Substitutions in a Minibinder Directed at a Tick M13 Peptidase Domain

The target was a peptidase M13 C-terminal domain-containing protein from ticks of the subfamily Rhipicephalinae, and the binder was a helical miniprotein of 63 residues.

Target sequence: MEIPAGVLQHPFFNVEGPPALNYGSVGMIIGHEMMHGYDKDGTEYDADGMRRQWATPVFLKKYTEREMCVRESHRAVETARARQAALNDTIDSENVADLVGTRLAHAAFASLPPAERNVRLPGLNLTAEHLFFIGHCAKWCQSHRVIREDYAPGRSRCIVPLMNMAEFSDAFGCAPQAPMNPPKKCTFW

Starting binder: MKHKITKEELKKLFKENPEIGIAFVYSLIILRNNGIDIPVDDIIKYLRSIGREDLAEEFKKYI

Folding the sequences together gives this model.
Amino acid sequence: MEIPAGVLQHPFFNVEGPPALNYGSVGMIIGHEMMHGYDKDGTEYDADGMRRQWATPVFLKKYTEREMCVRESHRAVETARARQAALNDTIDSENVADLVGTRLAHAAFASLPPAERNVRLPGLNLTAEHLFFIGHCAKWCQSHRVIREDYAPGRSRCIVPLMNMAEFSDAFGCAPQAPMNPPKKCTFW
Amino acid sequence: MKHKITKEELKKLFKENPEIGIAFVYSLIILRNNGIDIPVDDIIKYLRSIGREDLAEEFKKYI
């Protein structure tokens, strides 16, 4: 898979801010949208419909297993019955794209030259890795609703990709089996 | 690419993008609510030092 040439030129990729915040927020969106484009050949309609049947059973099984892992990760974060009942195949696709998008954005961020990568907020003792993951959540956490409401999709979209990344737990020093460091993590690719 | 951000450039960024500051605060609250050790006093001091007393008070409301 190729990263589009325009990723670093995206309007939300603000070079005046720390790259970590931009990669965590805007870079994740780009990775998310790339994941949706990845699925288009497998769902493309043609006149005979046979191209869907040619997606191998092994691929579809693995994809479904990974989707279910992500669904269960979201259920574990939100215990409200309405949230758990709303999980479905459409939401699964978005939640998988969030996970993959965050991993892609983190890999791109980690590949930056150190002087560019390690830009921090002056006067605040947070590492660039901390800022990447905070930037990821910032996309979803723009309203007090994510704090106050029993069901807030933005809260889960902040938490679930991060709890499934060892890099997050390493950056924040999460103990094994802490809520944000479960032993079973969902993987893609 | 810029290798270092000055305090004045940061103040300008948050002033020109008001949603970034509030999203930063709510993100920290969500992470703290999930067991992450967020340096509360340092965050409050920092927000005040960049002229965002409003964000410091919002952060305090939920901690």
């Amino acid at each position: 898979m190729e990263i589009p040439a325009g990723v670093l030129q995206h309007p939300f990729f603000n070079v005046e801010g720390p790259p970590a915040l931009n990669y965590g927020s805007v870079g994740m969106i780009i990775g998310h949208e790339m994941m949706h484009g990845y699925d288009k050949d497998g769902t493309e309609y043609d006149a005979d419909g046979m191209r869907r049947q040619w997606a191998t059973p092994v691929f579809l099984k693995k994809y479904t297993e990974r989707e279910m892992c992500v669904r269960e990760s979201h259920r574990a974060v939100e215990t409200a019955r309405a949230r758990q009942a709303a999980l479905n195949d459409t939401i699964d696709s978005e939640n998988v794209a969030d996970l993959v998008g965050t991993r892609l954005a983190h890999a791109a961020f980690a590949s930056l030259p150190p002087a560019e990568r390690n830009v921090r907020l002056p006067g605040l003792n947070l590492t660039a890795e901390h800022l990447f993951f905070i930037g990821h959540c910032a996309k979803w956490c723009q309203s007090h609703r994510v704090i106050r409401e029993d069901y807030a999709p933005g809260r889960s979209r902040c938490i679930v990709p991060l709890m499934n990344m060892a890099e997050f737990s390493d950056a924040f020093g999460c103990a094994p089996q802490a809520p944000m460091n479960p032993p079973k993590k969902c993987t893609f690719w | 690419m810029k290798h270092k951000i000055t305090k004045e450039e940061l103040k300008k960024l948050f002033k020109e993008n008001p949603e970034i500051g509030i999203a930063f605060v709510y993100s920290l609250i969500i992470l703290r609510n999930n067991g992450i050790d967020i340096p509360v006093d340092d965050i409050i001091k920092y927000l005040r030092s960049i002229g965002r007393e409003d964000l410091a008070e919002e952060f305090k409301k939920y901690i």

The site comprised nonpolar helical residues of the target, including I134, C137, I159 and F168, together with the loop around L124 and the more polar stretch from Q142 to R148. The binder's second helix lay across it. All structures and changes in binding came from computation, not experiment. The starting binder served as the first lead.

1. The variant with L to F at position 31 and Y to F at position 62 was set against the current lead, and its predicted binding was far inferior. Binder L31 had rested against target F168, whereas the larger ring also reached F133, I134, C137, L162 and F172. Binder F62 kept its packing but lacked the hydroxyl, and the hydrogen bond to target R148 disappeared. Crowding or the lost bond could have been responsible.

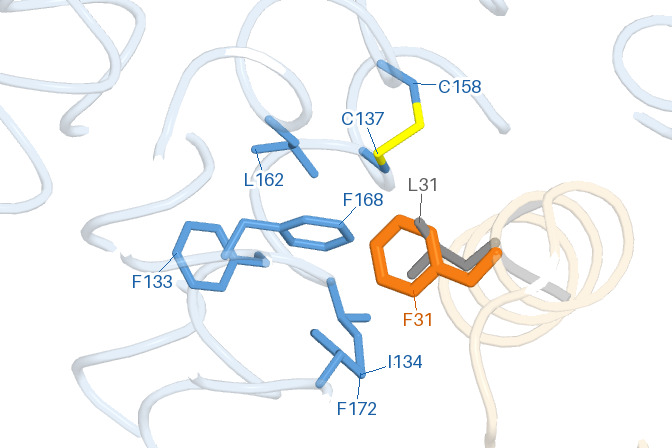
L to F at position 31 beside target I134, C137, F168 and F172, with the old side chain gray, the new one orange and target residues blue. In every panel, a dashed line is a polar contact in that particular model; a bond that most other predictions lack is treated as absent in the text.

2. Predicted binding with E to R at position 19 and A to G at position 23 surpassed that of the current lead, and both substitutions were carried forward. In the binder's loop, R19 grazed target F12 and Q142, where glutamate had made no lasting contact. Glycine gave up alanine's packing on target A138 and Q142, only brushing A138 and C141. The binder shifted and its S27 gained a hydrogen bond to the backbone of target C137, perhaps through a closer approach, but neither substitution could be credited alone.

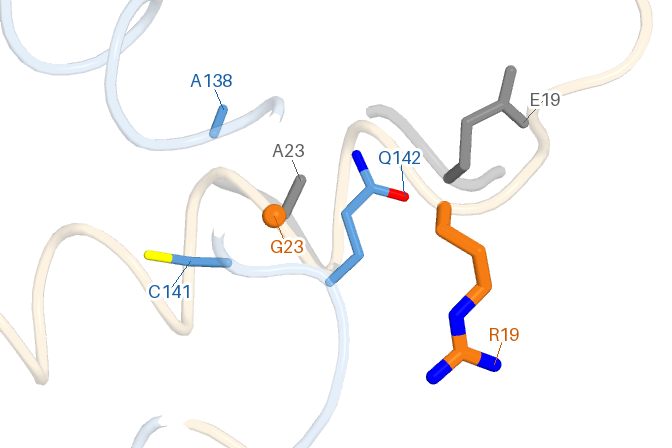
E to R at position 19 and A to G at position 23, with target A138, C141 and Q142.

3. With K to S at position 2 and N to G at position 17, modelled binding was about the same as for the current lead, which was retained. Both lay in binder loops. S2 grazed target E94, where lysine had no stable partner, and G17 traded a faint contact with target Q142 for one with S25. Neither original side chain appeared essential.

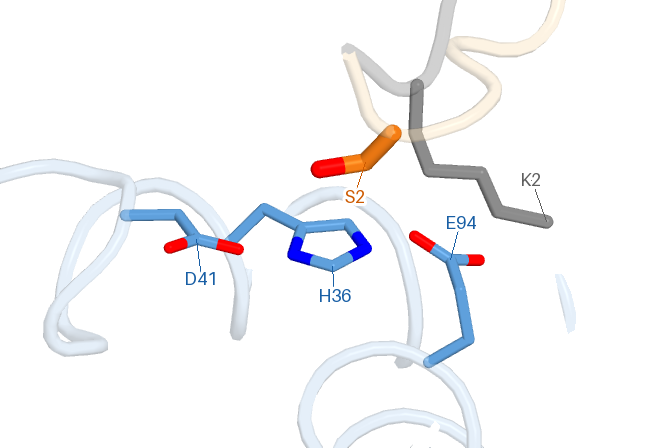
K to S at position 2 near target H36, D41 and E94, with the old binder superposed on the new pose.

4. The design with L to M at position 10 was indistinguishable from the current lead in predicted binding and was not adopted. As the pose moved, this residue of the binder's first helix left target V26 for P18 and L121. One nonpolar contact seemed to serve as well as another.

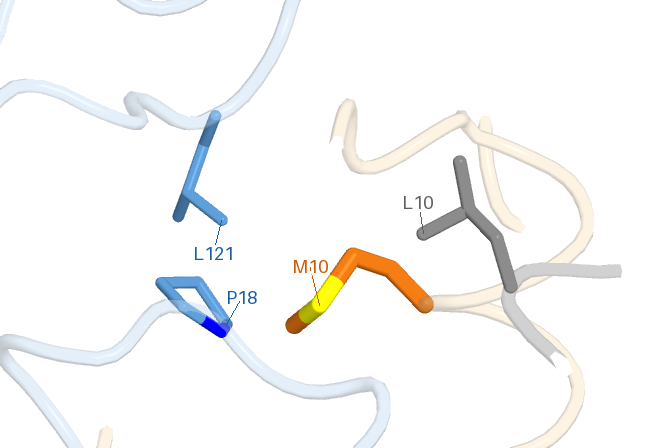
L to M at position 10 near target P18 and L121, with the old binder superposed on the new pose.

5. Computed binding with R to Y at position 19 and S to F at position 27 trailed far behind that of the current lead. No reliable pose emerged. Binder R19 had only skimmed the target, but S27, in the second helix, had hydrogen-bonded to the backbone of target C137 and A138. A ring probably could not fit so near the backbone, although the tyrosine's part remained unknown.

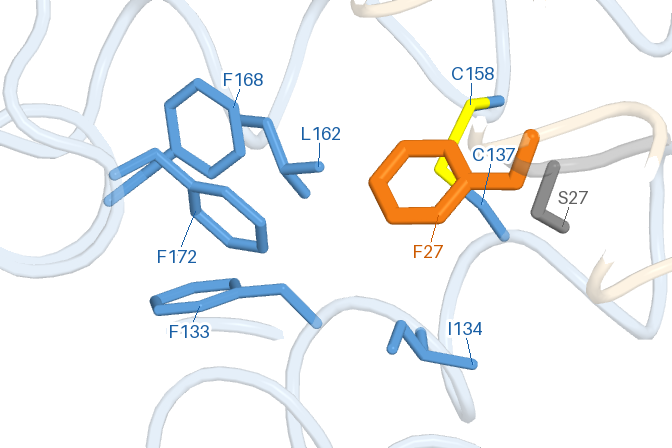
S to F at position 27 among target F133, I134, C137 and F168.

6. With N to H at position 17 and I to P at position 43, binding was predicted to be much weaker than for the current lead. Histidine left target Q142 and hydrogen-bonded to N14, while proline lost isoleucine's contact with target L124. Binder Y26 also came away from target Q142, S143 and H144. Proline, which lacks a backbone amide hydrogen, may have disrupted the binder's third helix, though its effect was not isolated.

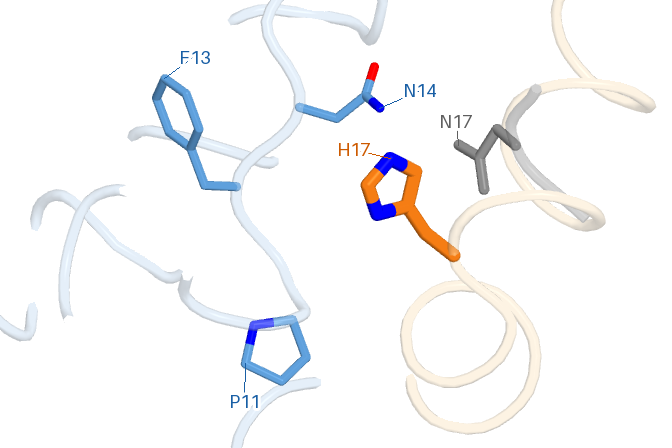
N to H at position 17 near target P11, F13 and N14, with the old binder superposed on the new pose.

7. The variant with N to L at position 17 matched the current lead in predicted binding, and asparagine was kept. In a shifted pose, leucine lay against target S25 and K139, where asparagine had merely grazed Q142. The added packing brought no evident gain, perhaps because these partners were polar.

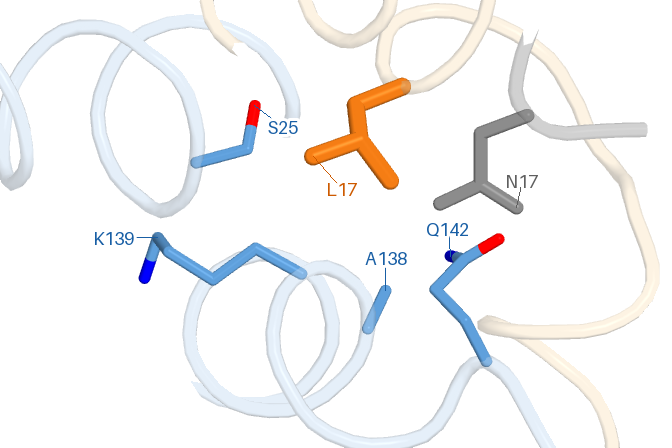
N to L at position 17 near target S25, K139 and Q142, with the old binder superposed on the new pose.

8. Modelled binding with L to I at position 31 fell far below that of the current lead. The side chain moved from target F168 to F172, the pose shifted, and binder N34 lost target I159. Because the two residues are isomers, shape probably mattered here: isoleucine branches closer to the backbone and suits a helix less well.

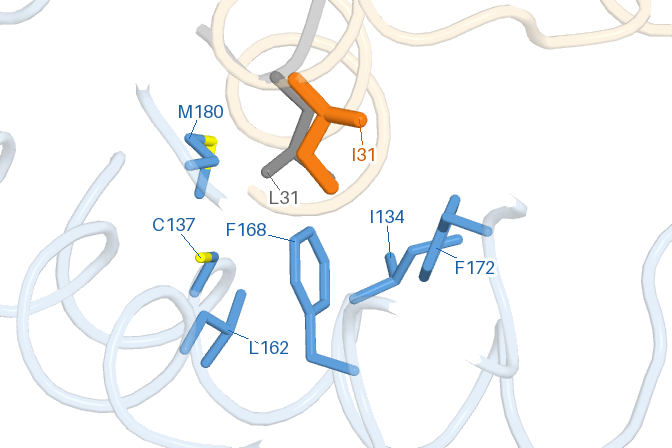
L to I at position 31 among target I134, L162, F168 and F172.

9. With S to A at position 27, predicted binding was stronger than for the current lead, and this design replaced it. Alanine gave up serine's hydrogen bonds to the backbone of target C137 and A138 but still packed against C137, and binder F24 gained contact with target F13. A small, helix-favoring side chain with no hydroxyl to bury apparently suited this tight spot better.

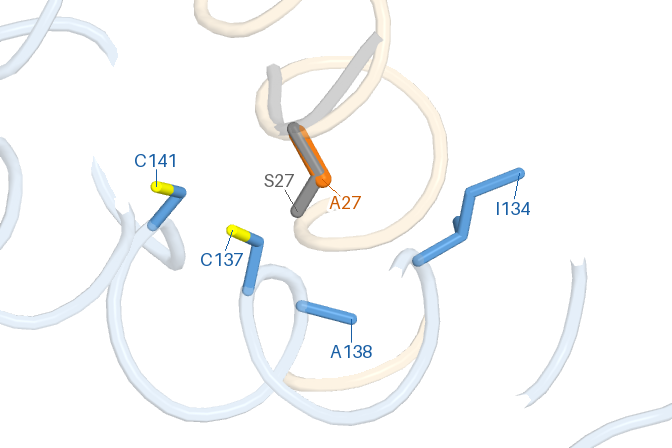
S to A at position 27 beside target I134, C137, A138 and C141.

10. Compared with the current lead, the variant with L to I at position 13 was inferior in computed binding. Leucine, in the binder's first helix, had nestled among target S25, V26, I29 and K139, whereas isoleucine reached only N14. Binder I5 also moved from target Y23 and V26 to G17, P18 and V119, suggesting that leucine's shape helped seat this end of the binder.

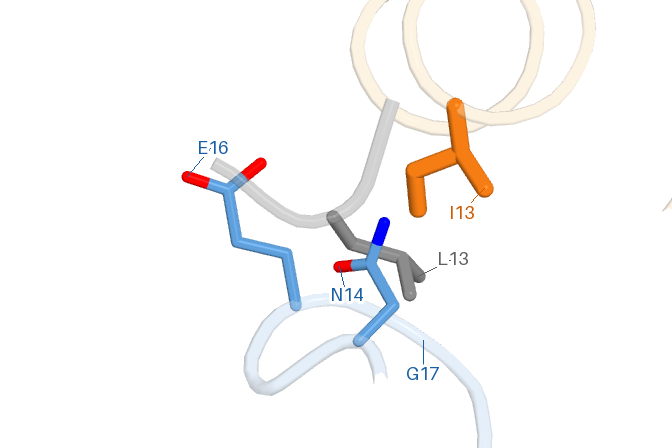
L to I at position 13 near target N14, E16 and G17, with the old binder superposed on the new pose.

11. Predicted binding with A to K at position 27 and L to M at position 31 lagged far behind that of the current lead. The original residues had packed against target C137 and F168, respectively, and the variant could not be placed with confidence. A long, charged lysine was a likely misfit in alanine's small space, but methionine may also have contributed.

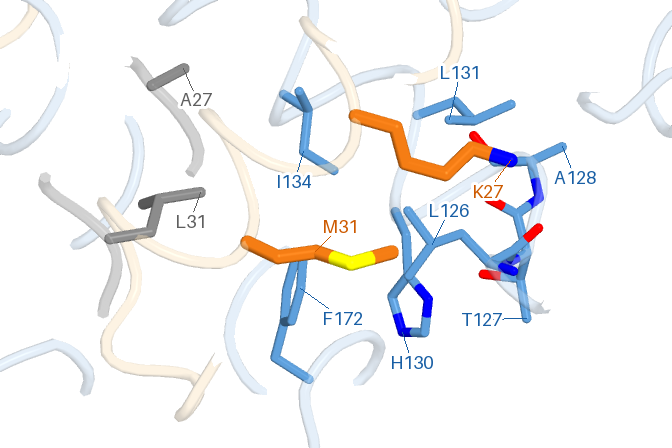
A to K at position 27 and L to M at position 31 near target L126, L131, I134 and F172, with the variant superposed on the earlier pose.

12. With Y to M at position 26, binding was expected to be far weaker than for the current lead. The tyrosine, in the binder's second helix, had covered target C141, Q142, S143, H144 and I147. Methionine kept C141 and H144 and added V146, but lost the rest as the pose shifted. A narrow, flexible chain seemed a poor replacement for the broad ring.

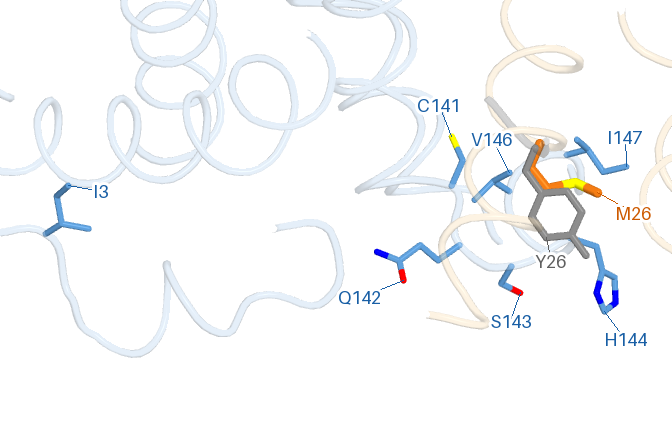
Y to M at position 26 against target C141, Q142, S143, H144, V146 and I147.

13. The design with R to L at position 52 proved inferior to the current lead in predicted binding. From a binder loop, arginine had hydrogen-bonded to the backbone of target G6 and Q9 and rested on H10. Leucine, whose side chain cannot donate hydrogen bonds, held no lasting contact, and the binder shifted.

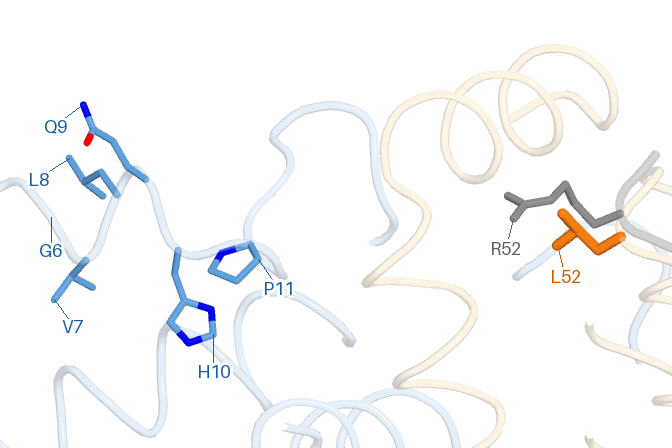
R to L at position 52 beside target G6, Q9 and H10.

14. Computed binding with R to M at position 52 trailed that of the current lead. Although longer than leucine, methionine likewise kept none of the contacts with target G6, Q9 and H10, and the pose moved again. Together, the two designs suggested that arginine's polar tip was what this position needed.

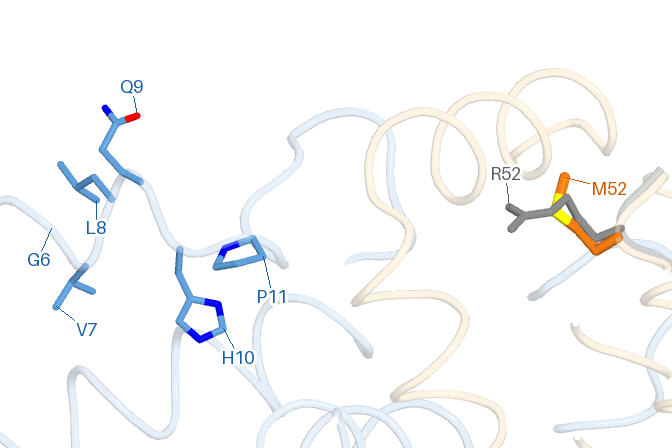
R to M at position 52 beside target G6, Q9 and H10.

15. With I to V at position 43, modelled binding was about the same as for the current lead, which was retained. The shorter side chain only grazed target L124, against which isoleucine had packed, so close packing there appeared dispensable.

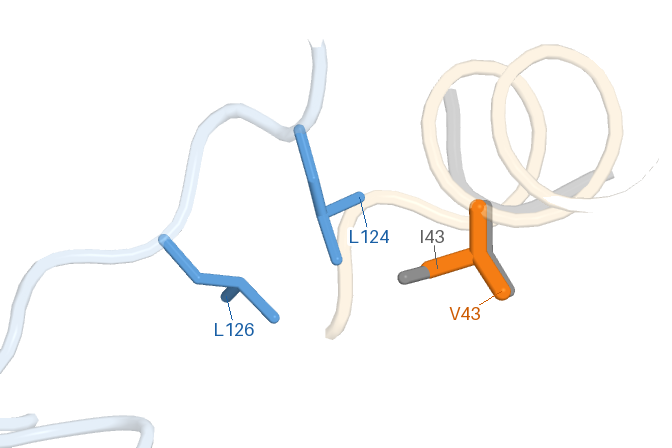
I to V at position 43 near target L124 and L126.

The best design overall was design 9, which combined E to R at position 19, A to G at position 23 and S to A at position 27. Its interface was modelled with confidence, and its predicted binding far exceeded that of the starting binder.

Final binder: MKHKITKEELKKLFKENPRIGIGFVYALIILRNNGIDIPVDDIIKYLRSIGREDLAEEFKKYI

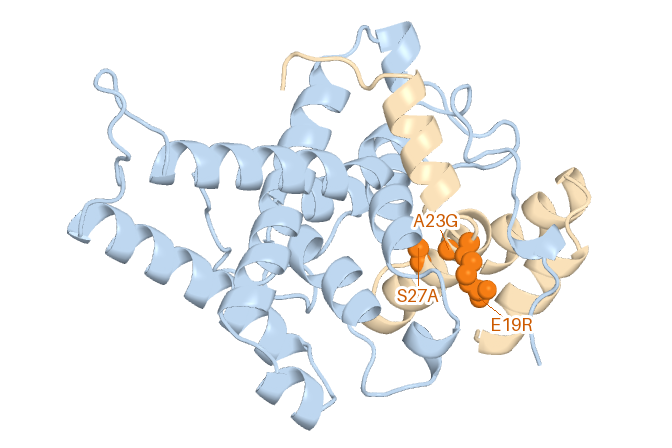
The final complex, with the target pale blue, the binder pale orange and side chains that differ from the start as orange spheres.

For this target, the predictions favored a closely seated second helix in the binder, with a broad ring at position 26 over target C141 to I147, a small nonpolar residue at 27 against target C137, and leucine at 31 against target F168. Binder F24, I30 and I36 extended this nonpolar face, and Y62 hydrogen-bonded to target R148, though none was tested alone. Binder G23 was favored together with R19, which in the final model hydrogen-bonded to target Q142. Away from this helix, the predictions preferred leucine at binder position 13, near target V26 and I29, and arginine at 52, reaching the backbone of target G6 and Q9. Binder positions 2, 10, 17 and 43 tolerated some variation. The predictions argued against isoleucine at 13 or 31, methionine at 26 and nonpolar residues at 52 and, less certainly because they came in paired substitutions, against bulk at 27, a ring at 31 and proline at 43.